User: The target is a bacterial DUF5615 domain-containing protein: MRLLSDENFNGNIVRGLFLRQPSLDLLRVQDVNLLHVDDPEILEWAAKNNRILLTHDRATMPDFAYERLFKNQKMSGMFVVSDRMSVRQAIDELLLIIEVTEQSEWDAKVLYLPLD
The starting binder is a nanobody: EVQLVESGGGVVQPGRSLRLSCAASGFTISSYGMHWVRQAPGKGLEWIGNIQRGGRTYYNPSLKSLVTISRDDSTNTLYLQMNSLRAEDTAIYYCAREIDERGVEHFGMRFLDYWGKGTLVTVSS

Structure prediction before any mutation:
Amino acid sequence: MRLLSDENFNGNIVRGLFLRQPSLDLLRVQDVNLLHVDDPEILEWAAKNNRILLTHDRATMPDFAYERLFKNQKMSGMFVVSDRMSVRQAIDELLLIIEVTEQSEWDAKVLYLPLD
Amino acid sequence: EVQLVESGGGVVQPGRSLRLSCAASGFTISSYGMHWVRQAPGKGLEWIGNIQRGGRTYYNPSLKSLVTISRDDSTNTLYLQMNSLRAEDTAIYYCAREIDERGVEHFGMRFLDYWGKGTLVTVSS
Repeated sequence: MRLLSDENFNGNIVRGLFLRQPSLDLLRVQDVNLLHVDDPEILEWAAKNNRILLTHDRATMPDFAYERLFKNQKMSGMFVVSDRMSVRQAIDELLLIIEVTEQSEWDAKVLYLPLD
Repeated sequence: EVQLVESGGGVVQPGRSLRLSCAASGFTISSYGMHWVRQAPGKGLEWIGNIQRGGRTYYNPSLKSLVTISRDDSTNTLYLQMNSLRAEDTAIYYCAREIDERGVEHFGMRFLDYWGKGTLVTVSS
């Protein structure tokens, strides 16, 4: 599964994911010269590069995802991780999703964590 | 049996307002994302907007200033308020239910599993 984390995504979650799954295909916006780039441009890059966006932003990032779909633009998926989740719970739930789902299942979808 | 029945359509003058209703049966409306979609004569389907399980609404940007979606959980009914109607708003209006994947919002009409039969709105000069 190919992932992209935004600038403000918790670095402890990212580090924990790599410790548990060293082969994980996760990029950070810092790693691809998208630091300080506006949210719509991050979503455009994610779509062009077929990456699911990891974010804590439940307030505005989903609105930008809807705007892309109204414009008939690709949206490769988004996982909105609550900033109220413990790092351990976030890692456990993200790794479960990565294990049991495929990349293509998330096209045009936003998943909210924690899972019910 | 899941059913969606739209009502409140009819002939209205340009500039007027109209509220459409969608009565749902066979499921609890507040447990699903619910959508309004329209089809003008000879045109394709146009998504209007939705209301998600938690009450968050999303709208087609071209219609955002003209429409409001709400629901009444006690009557299991979805509403579409339309203001400042124009001749181009003449269409069959459908309500539709989004598929249930807990924790997931779906972004496209391909995710709508049940549709009503529609109600016709005619905006005539």
Where do they meet?

Model: The nanobody's CDR3 pairs with the target backbone at A108, V110 and Y112, flanked by salt bridges. Its CDR2 and framework meet a target helix bearing D63, Y66 and F70. Numbering is sequential along each chain rather than by an antibody scheme. Every structure and outcome here is a prediction, with no binding measurements behind it.

User: What does G103->I do in the binder's CDR3?

Model: This mutant underperforms the starting design in silico. G103 makes a backbone hydrogen bond with target Y112, and with isoleucine the binder cannot be placed reliably. A branched, nonpolar side chain may fit poorly beside that pairing.

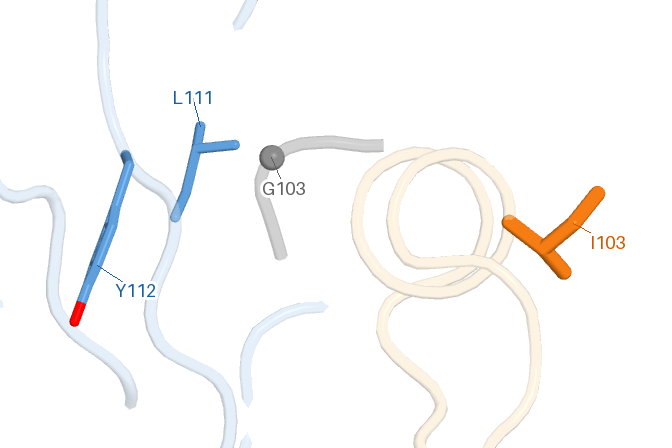
G103->I laid onto the earlier pose, with the old residue gray, the new one orange, and target L111 and Y112 blue. In every panel, a dashed line is a polar contact in that particular model; the discussion ignores those that don't recur across predictions.

User: And Y58->L in CDR2?

Model: It also underperforms the start. The tyrosine rests against target D63 and Y66, while the mutant has no dependable pose. Leucine may be unable to cover the helix as a broad ring does.

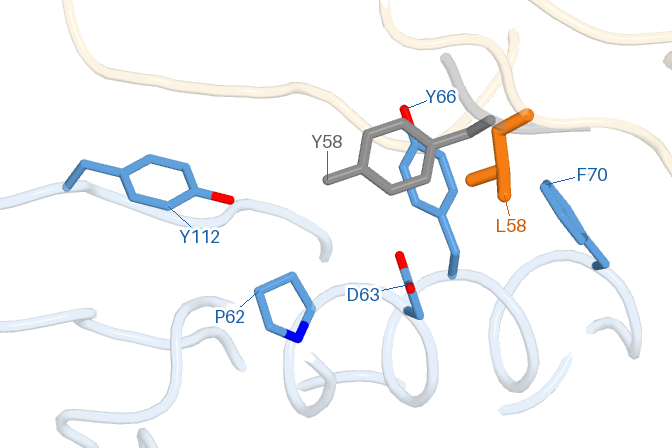
Y58->L with target P62, D63, Y66, F70 and Y112.

User: What about R102->E in CDR3?

Model: The charge reversal underperforms the starting design. R102 forms a salt bridge with target D116, so glutamate would plausibly turn attraction into repulsion, though the mutant's placement is too uncertain to show it.

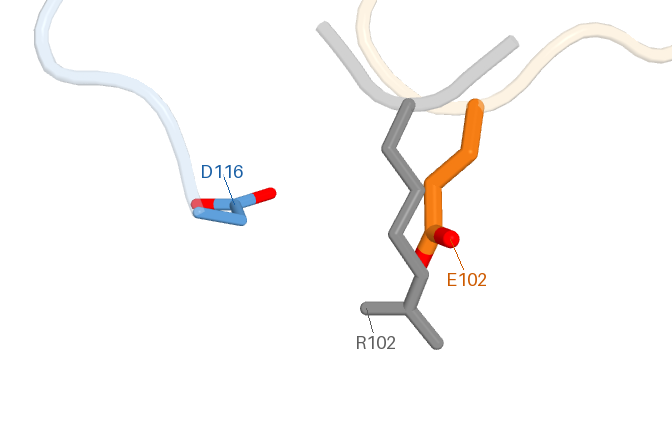
R102->E with target D116.

User: How does F107->L in CDR3 fare?

Model: It outperforms the start by a wide margin in silico and becomes the best design so far. Leucine keeps the backbone hydrogen bond to target A108 and the packing against A65, Y66, L69 and V110, but drops phenylalanine's packing on A108 and K109. Binder E105 also gains a hydrogen bond to target Y66. The smaller side chain may settle more easily into this largely hydrophobic patch between helix and strand.

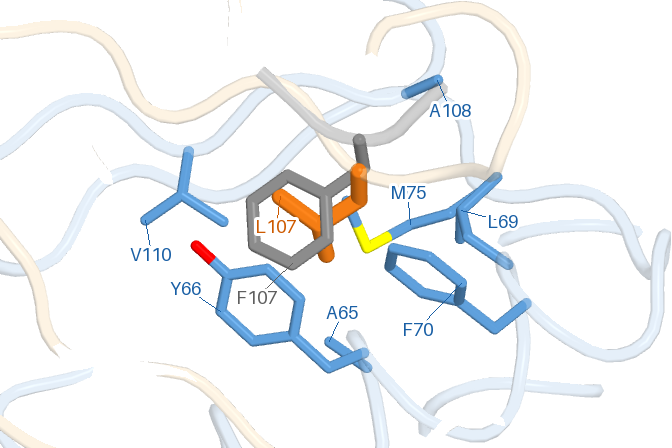
F107->L among target A65, Y66, L69, F70, M75, A108 and V110.

User: With L107 carried forward, what does E105->F do in CDR3?

Model: It greatly underperforms the best design so far. E105 hydrogen-bonds to target Y66 and Y112, lies against Y112 and pairs with the backbone of V110. Phenylalanine cannot make those side-chain hydrogen bonds, which may be why no reliable pose emerges.

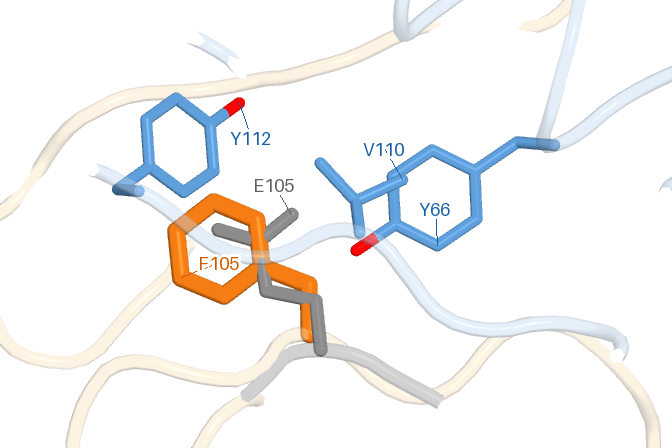
E105->F with target Y66, V110 and Y112.

User: And L112->P, further along CDR3?

Model: This mutant underperforms heavily. Binder L112 leans on target F70, and with proline the binding arrangement is uncertain. Proline could both sacrifice that hydrophobic contact and distort the loop.

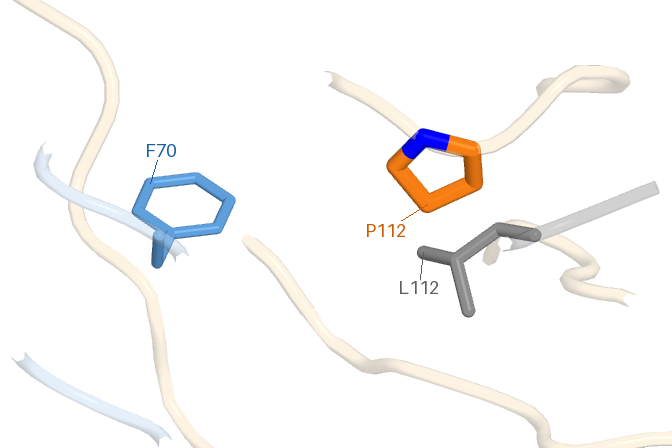
L112->P with target F70.

User: What about L112->N?

Model: It too falls far below the best design so far, again without a trustworthy pose. Asparagine lacks proline's backbone restriction, so losing leucine's nonpolar contact with target F70 is the simpler explanation for both mutants.

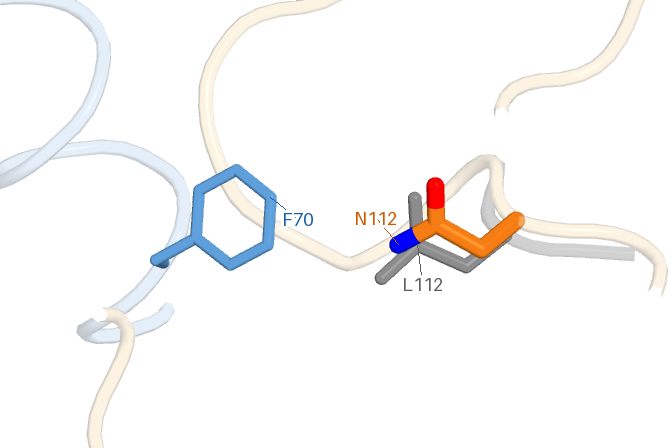
L112->N laid onto the earlier pose, with target F70.

User: What happens with G108->I in CDR3?

Model: In silico, it underperforms. The glycine only grazes target L69 and F70, and isoleucine finds no consistent contact. The binder shifts: its V37 and L45 reach target F70 and its Q52 packs on target Y66, but its P61 leaves target E67, and its E101 salt bridge and V104 packing with target K109 disappear. Glycine's small size or flexibility may support the earlier seating.

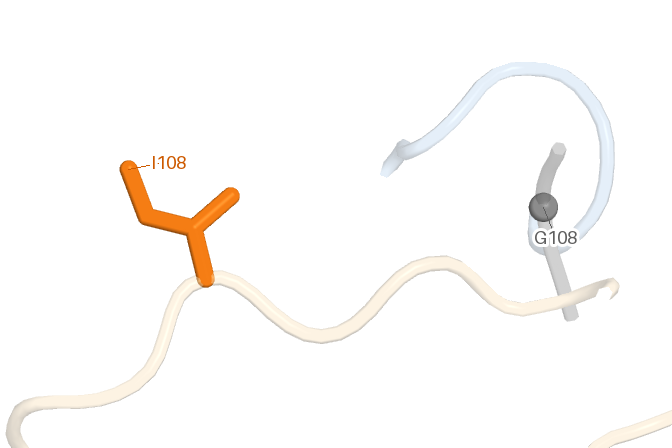
G108->I, with the old binder laid onto the new pose.

User: And E105->G?

Model: It underperforms by a large margin. Glycine retains the backbone bond to target V110 but loses the side-chain contacts with Y66 and Y112, and binder F111 comes away from target A108. Backbone pairing alone appears insufficient here.

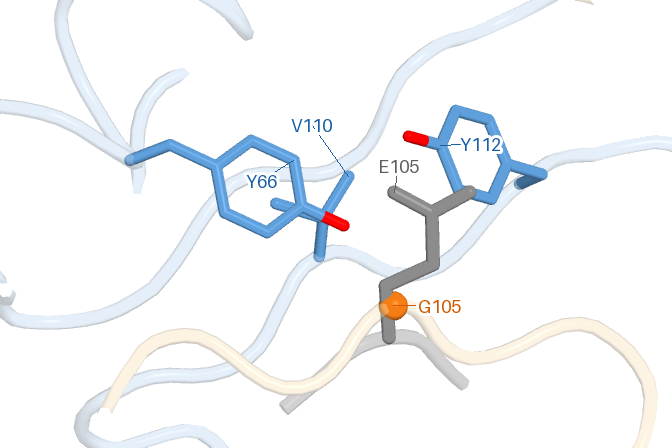
E105->G with target Y66, V110 and Y112.

User: How about N50->D in CDR2?

Model: It roughly ties with the best design so far and is not kept. Like asparagine, aspartate hydrogen-bonds to target Y66 and packs against it. Binder P61 loses contact with target E67, and binder E105 loses its bond to target Y66, apparently at little net cost.

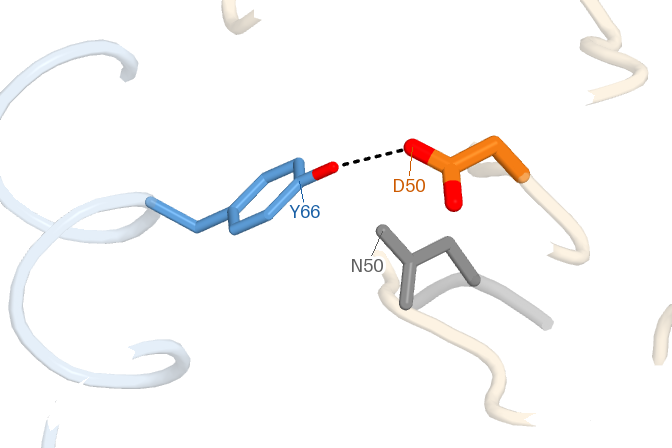
N50->D with target Y66.

User: What does L107->V do?

Model: Valine underperforms leucine in silico. It keeps the backbone bond to target A108 and still touches Y66 and L69, but trades A65 and V110 for F70. It seems too short to bridge helix and strand.

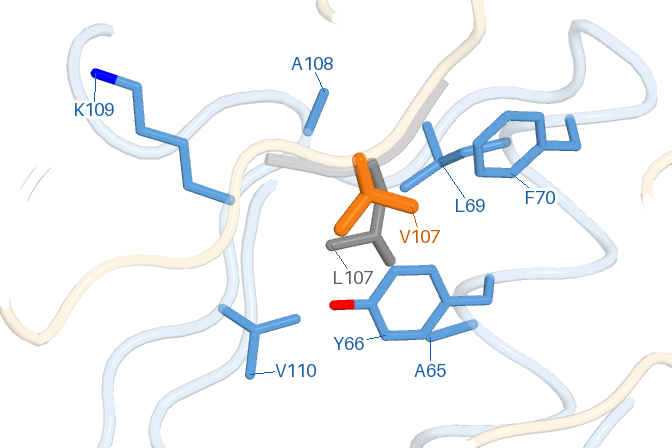
L107->V among target A65, Y66, L69, F70, A108, K109 and V110.

User: And F111->V in CDR3?

Model: The mutant strongly underperforms. Binder F111 sits against target A108, and with valine no convincing pose is found. That small contact hardly explains so large a drop; the ring may also brace the loop.

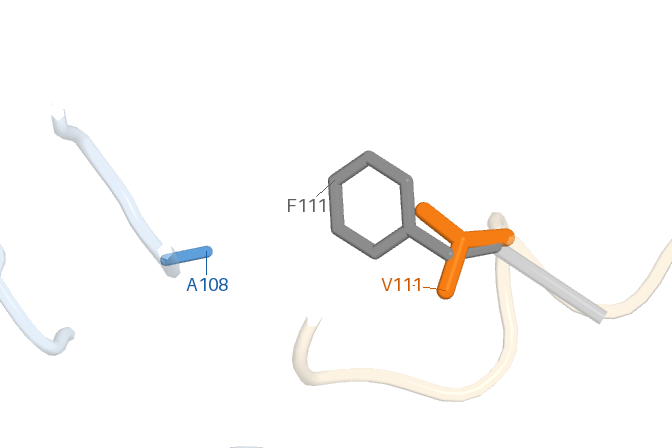
F111->V with target A108.

User: What comes of N50->F?

Model: It underperforms sharply. Phenylalanine still packs against target Y66, but the hydrogen bonds to that tyrosine from binder positions 50 and 52 are gone. Binder R56 moves away from target Y112 and the like-charged R58, gaining a salt bridge with target D63 and a bond to the A59 backbone. Those gains do not compensate, perhaps because the ring crowds Y66.

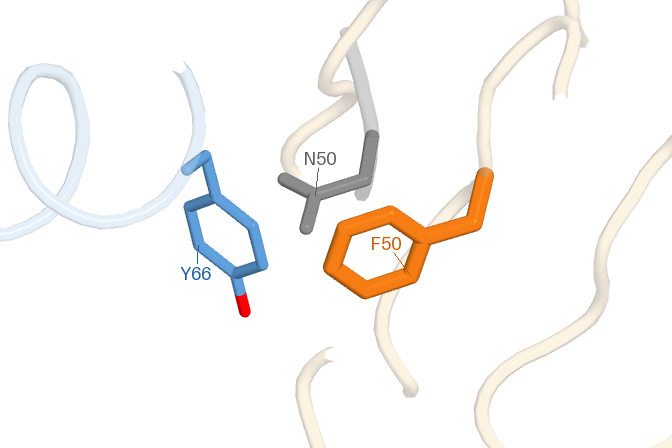
N50->F with target Y66.

User: How does E105->Y compare?

Model: It greatly underperforms the best design so far, and its placement is unresolved. Despite its hydroxyl, tyrosine seems unable to reproduce glutamate's bonds to target Y66 and Y112.

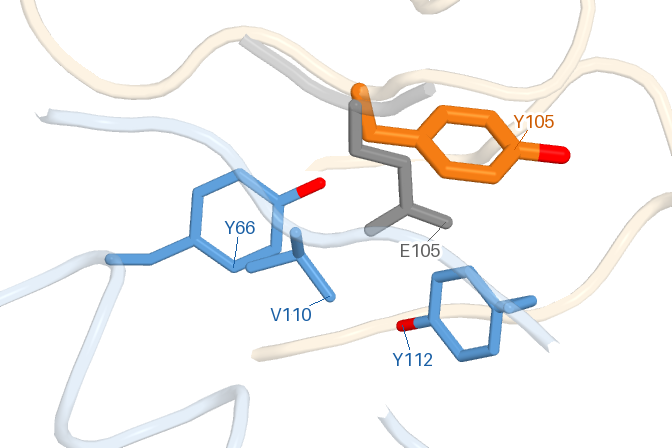
E105->Y with target Y66, V110 and Y112.

User: What about G103->N?

Model: This mutant strongly outperforms in silico and becomes the best design so far. Asparagine preserves glycine's backbone pairing with target Y112, adds hydrogen bonds to the backbone of target Y112, P114 and D116, and nestles against L115 and D116. Given the isoleucine result, the position seems to have room for a side chain that can satisfy exposed backbone groups.

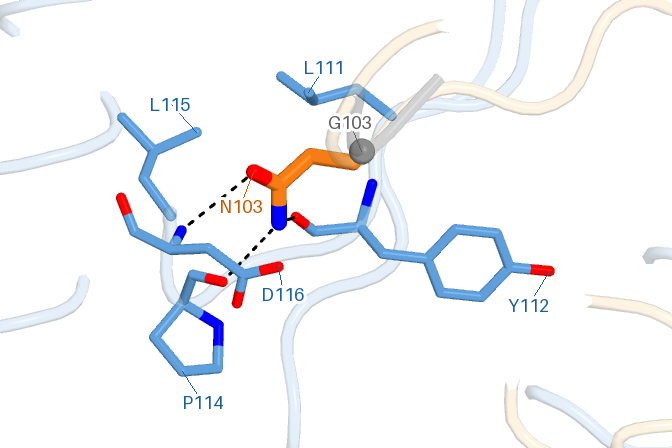
G103->N with target L111, Y112, P114, L115 and D116.

User: With N103 and L107 in place, what does N50->P do?

Model: It outperforms that design by a wide margin in silico and is kept. Proline replaces the hydrogen bond to target Y66 with packing. Binder W47 gains contact with target L69, and binder R56 bonds to the target's A59 backbone and forms a salt bridge with D63. Binder Y58 loses a hydrogen bond to target Y112, and binder F111 leaves target A108.

The same R56 gains appear with N50->F, so they cannot be the whole explanation. Compact proline may succeed because it fits against target Y66 while leaving binder Q52's hydrogen bond intact, although the two mutants also differ at position 103.

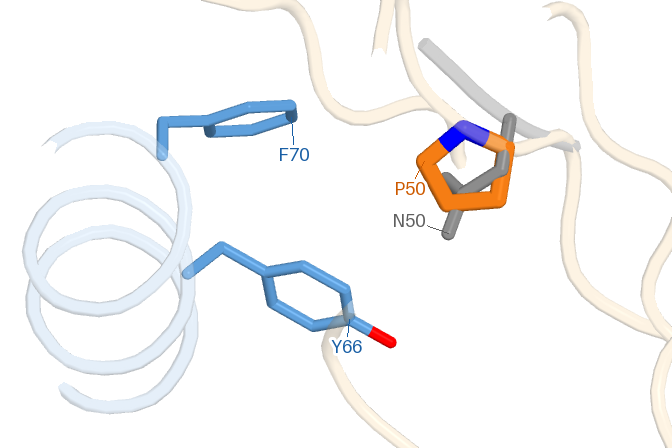
N50->P with target Y66 and F70, the old binder laid onto the new pose.

User: Which design is best overall?

Model: The one combining N50->P, G103->N and F107->L, which far outperforms the start in silico and has a confidently predicted interface: EVQLVESGGGVVQPGRSLRLSCAASGFTISSYGMHWVRQAPGKGLEWIGPIQRGGRTYYNPSLKSLVTISRDDSTNTLYLQMNSLRAEDTAIYYCAREIDERNVEHLGMRFLDYWGKGTLVTVSS

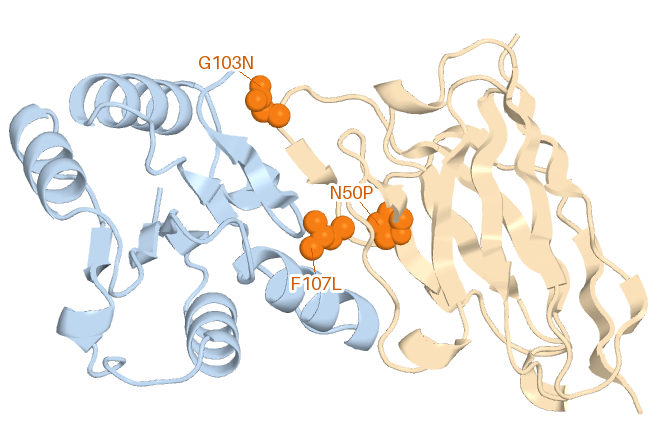
The whole final complex, target pale blue and binder pale orange, with side chains that differ from the start as orange spheres.

User: What does this target want from a binder?

Model: The predictions favor a CDR3 that pairs with the target backbone through binder positions 103, 105 and 107. At 103 they favor asparagine's amide for the target's exposed C-terminal backbone, at 105 glutamate for target Y66 and Y112, and at 107 leucine, whose intermediate size suits the patch between helix and strand. Against target Y66, they favor a compact proline at binder position 50, alongside the hydrogen-bonding Q52 and aromatic Y58.

Elsewhere in the binder, they favor keeping G108 small, F111 aromatic and L112 hydrophobic. They disfavor phenylalanine at 50, a negative charge at 102, isoleucine at 103, aromatic rings or glycine at 105, and shortening 107 to valine.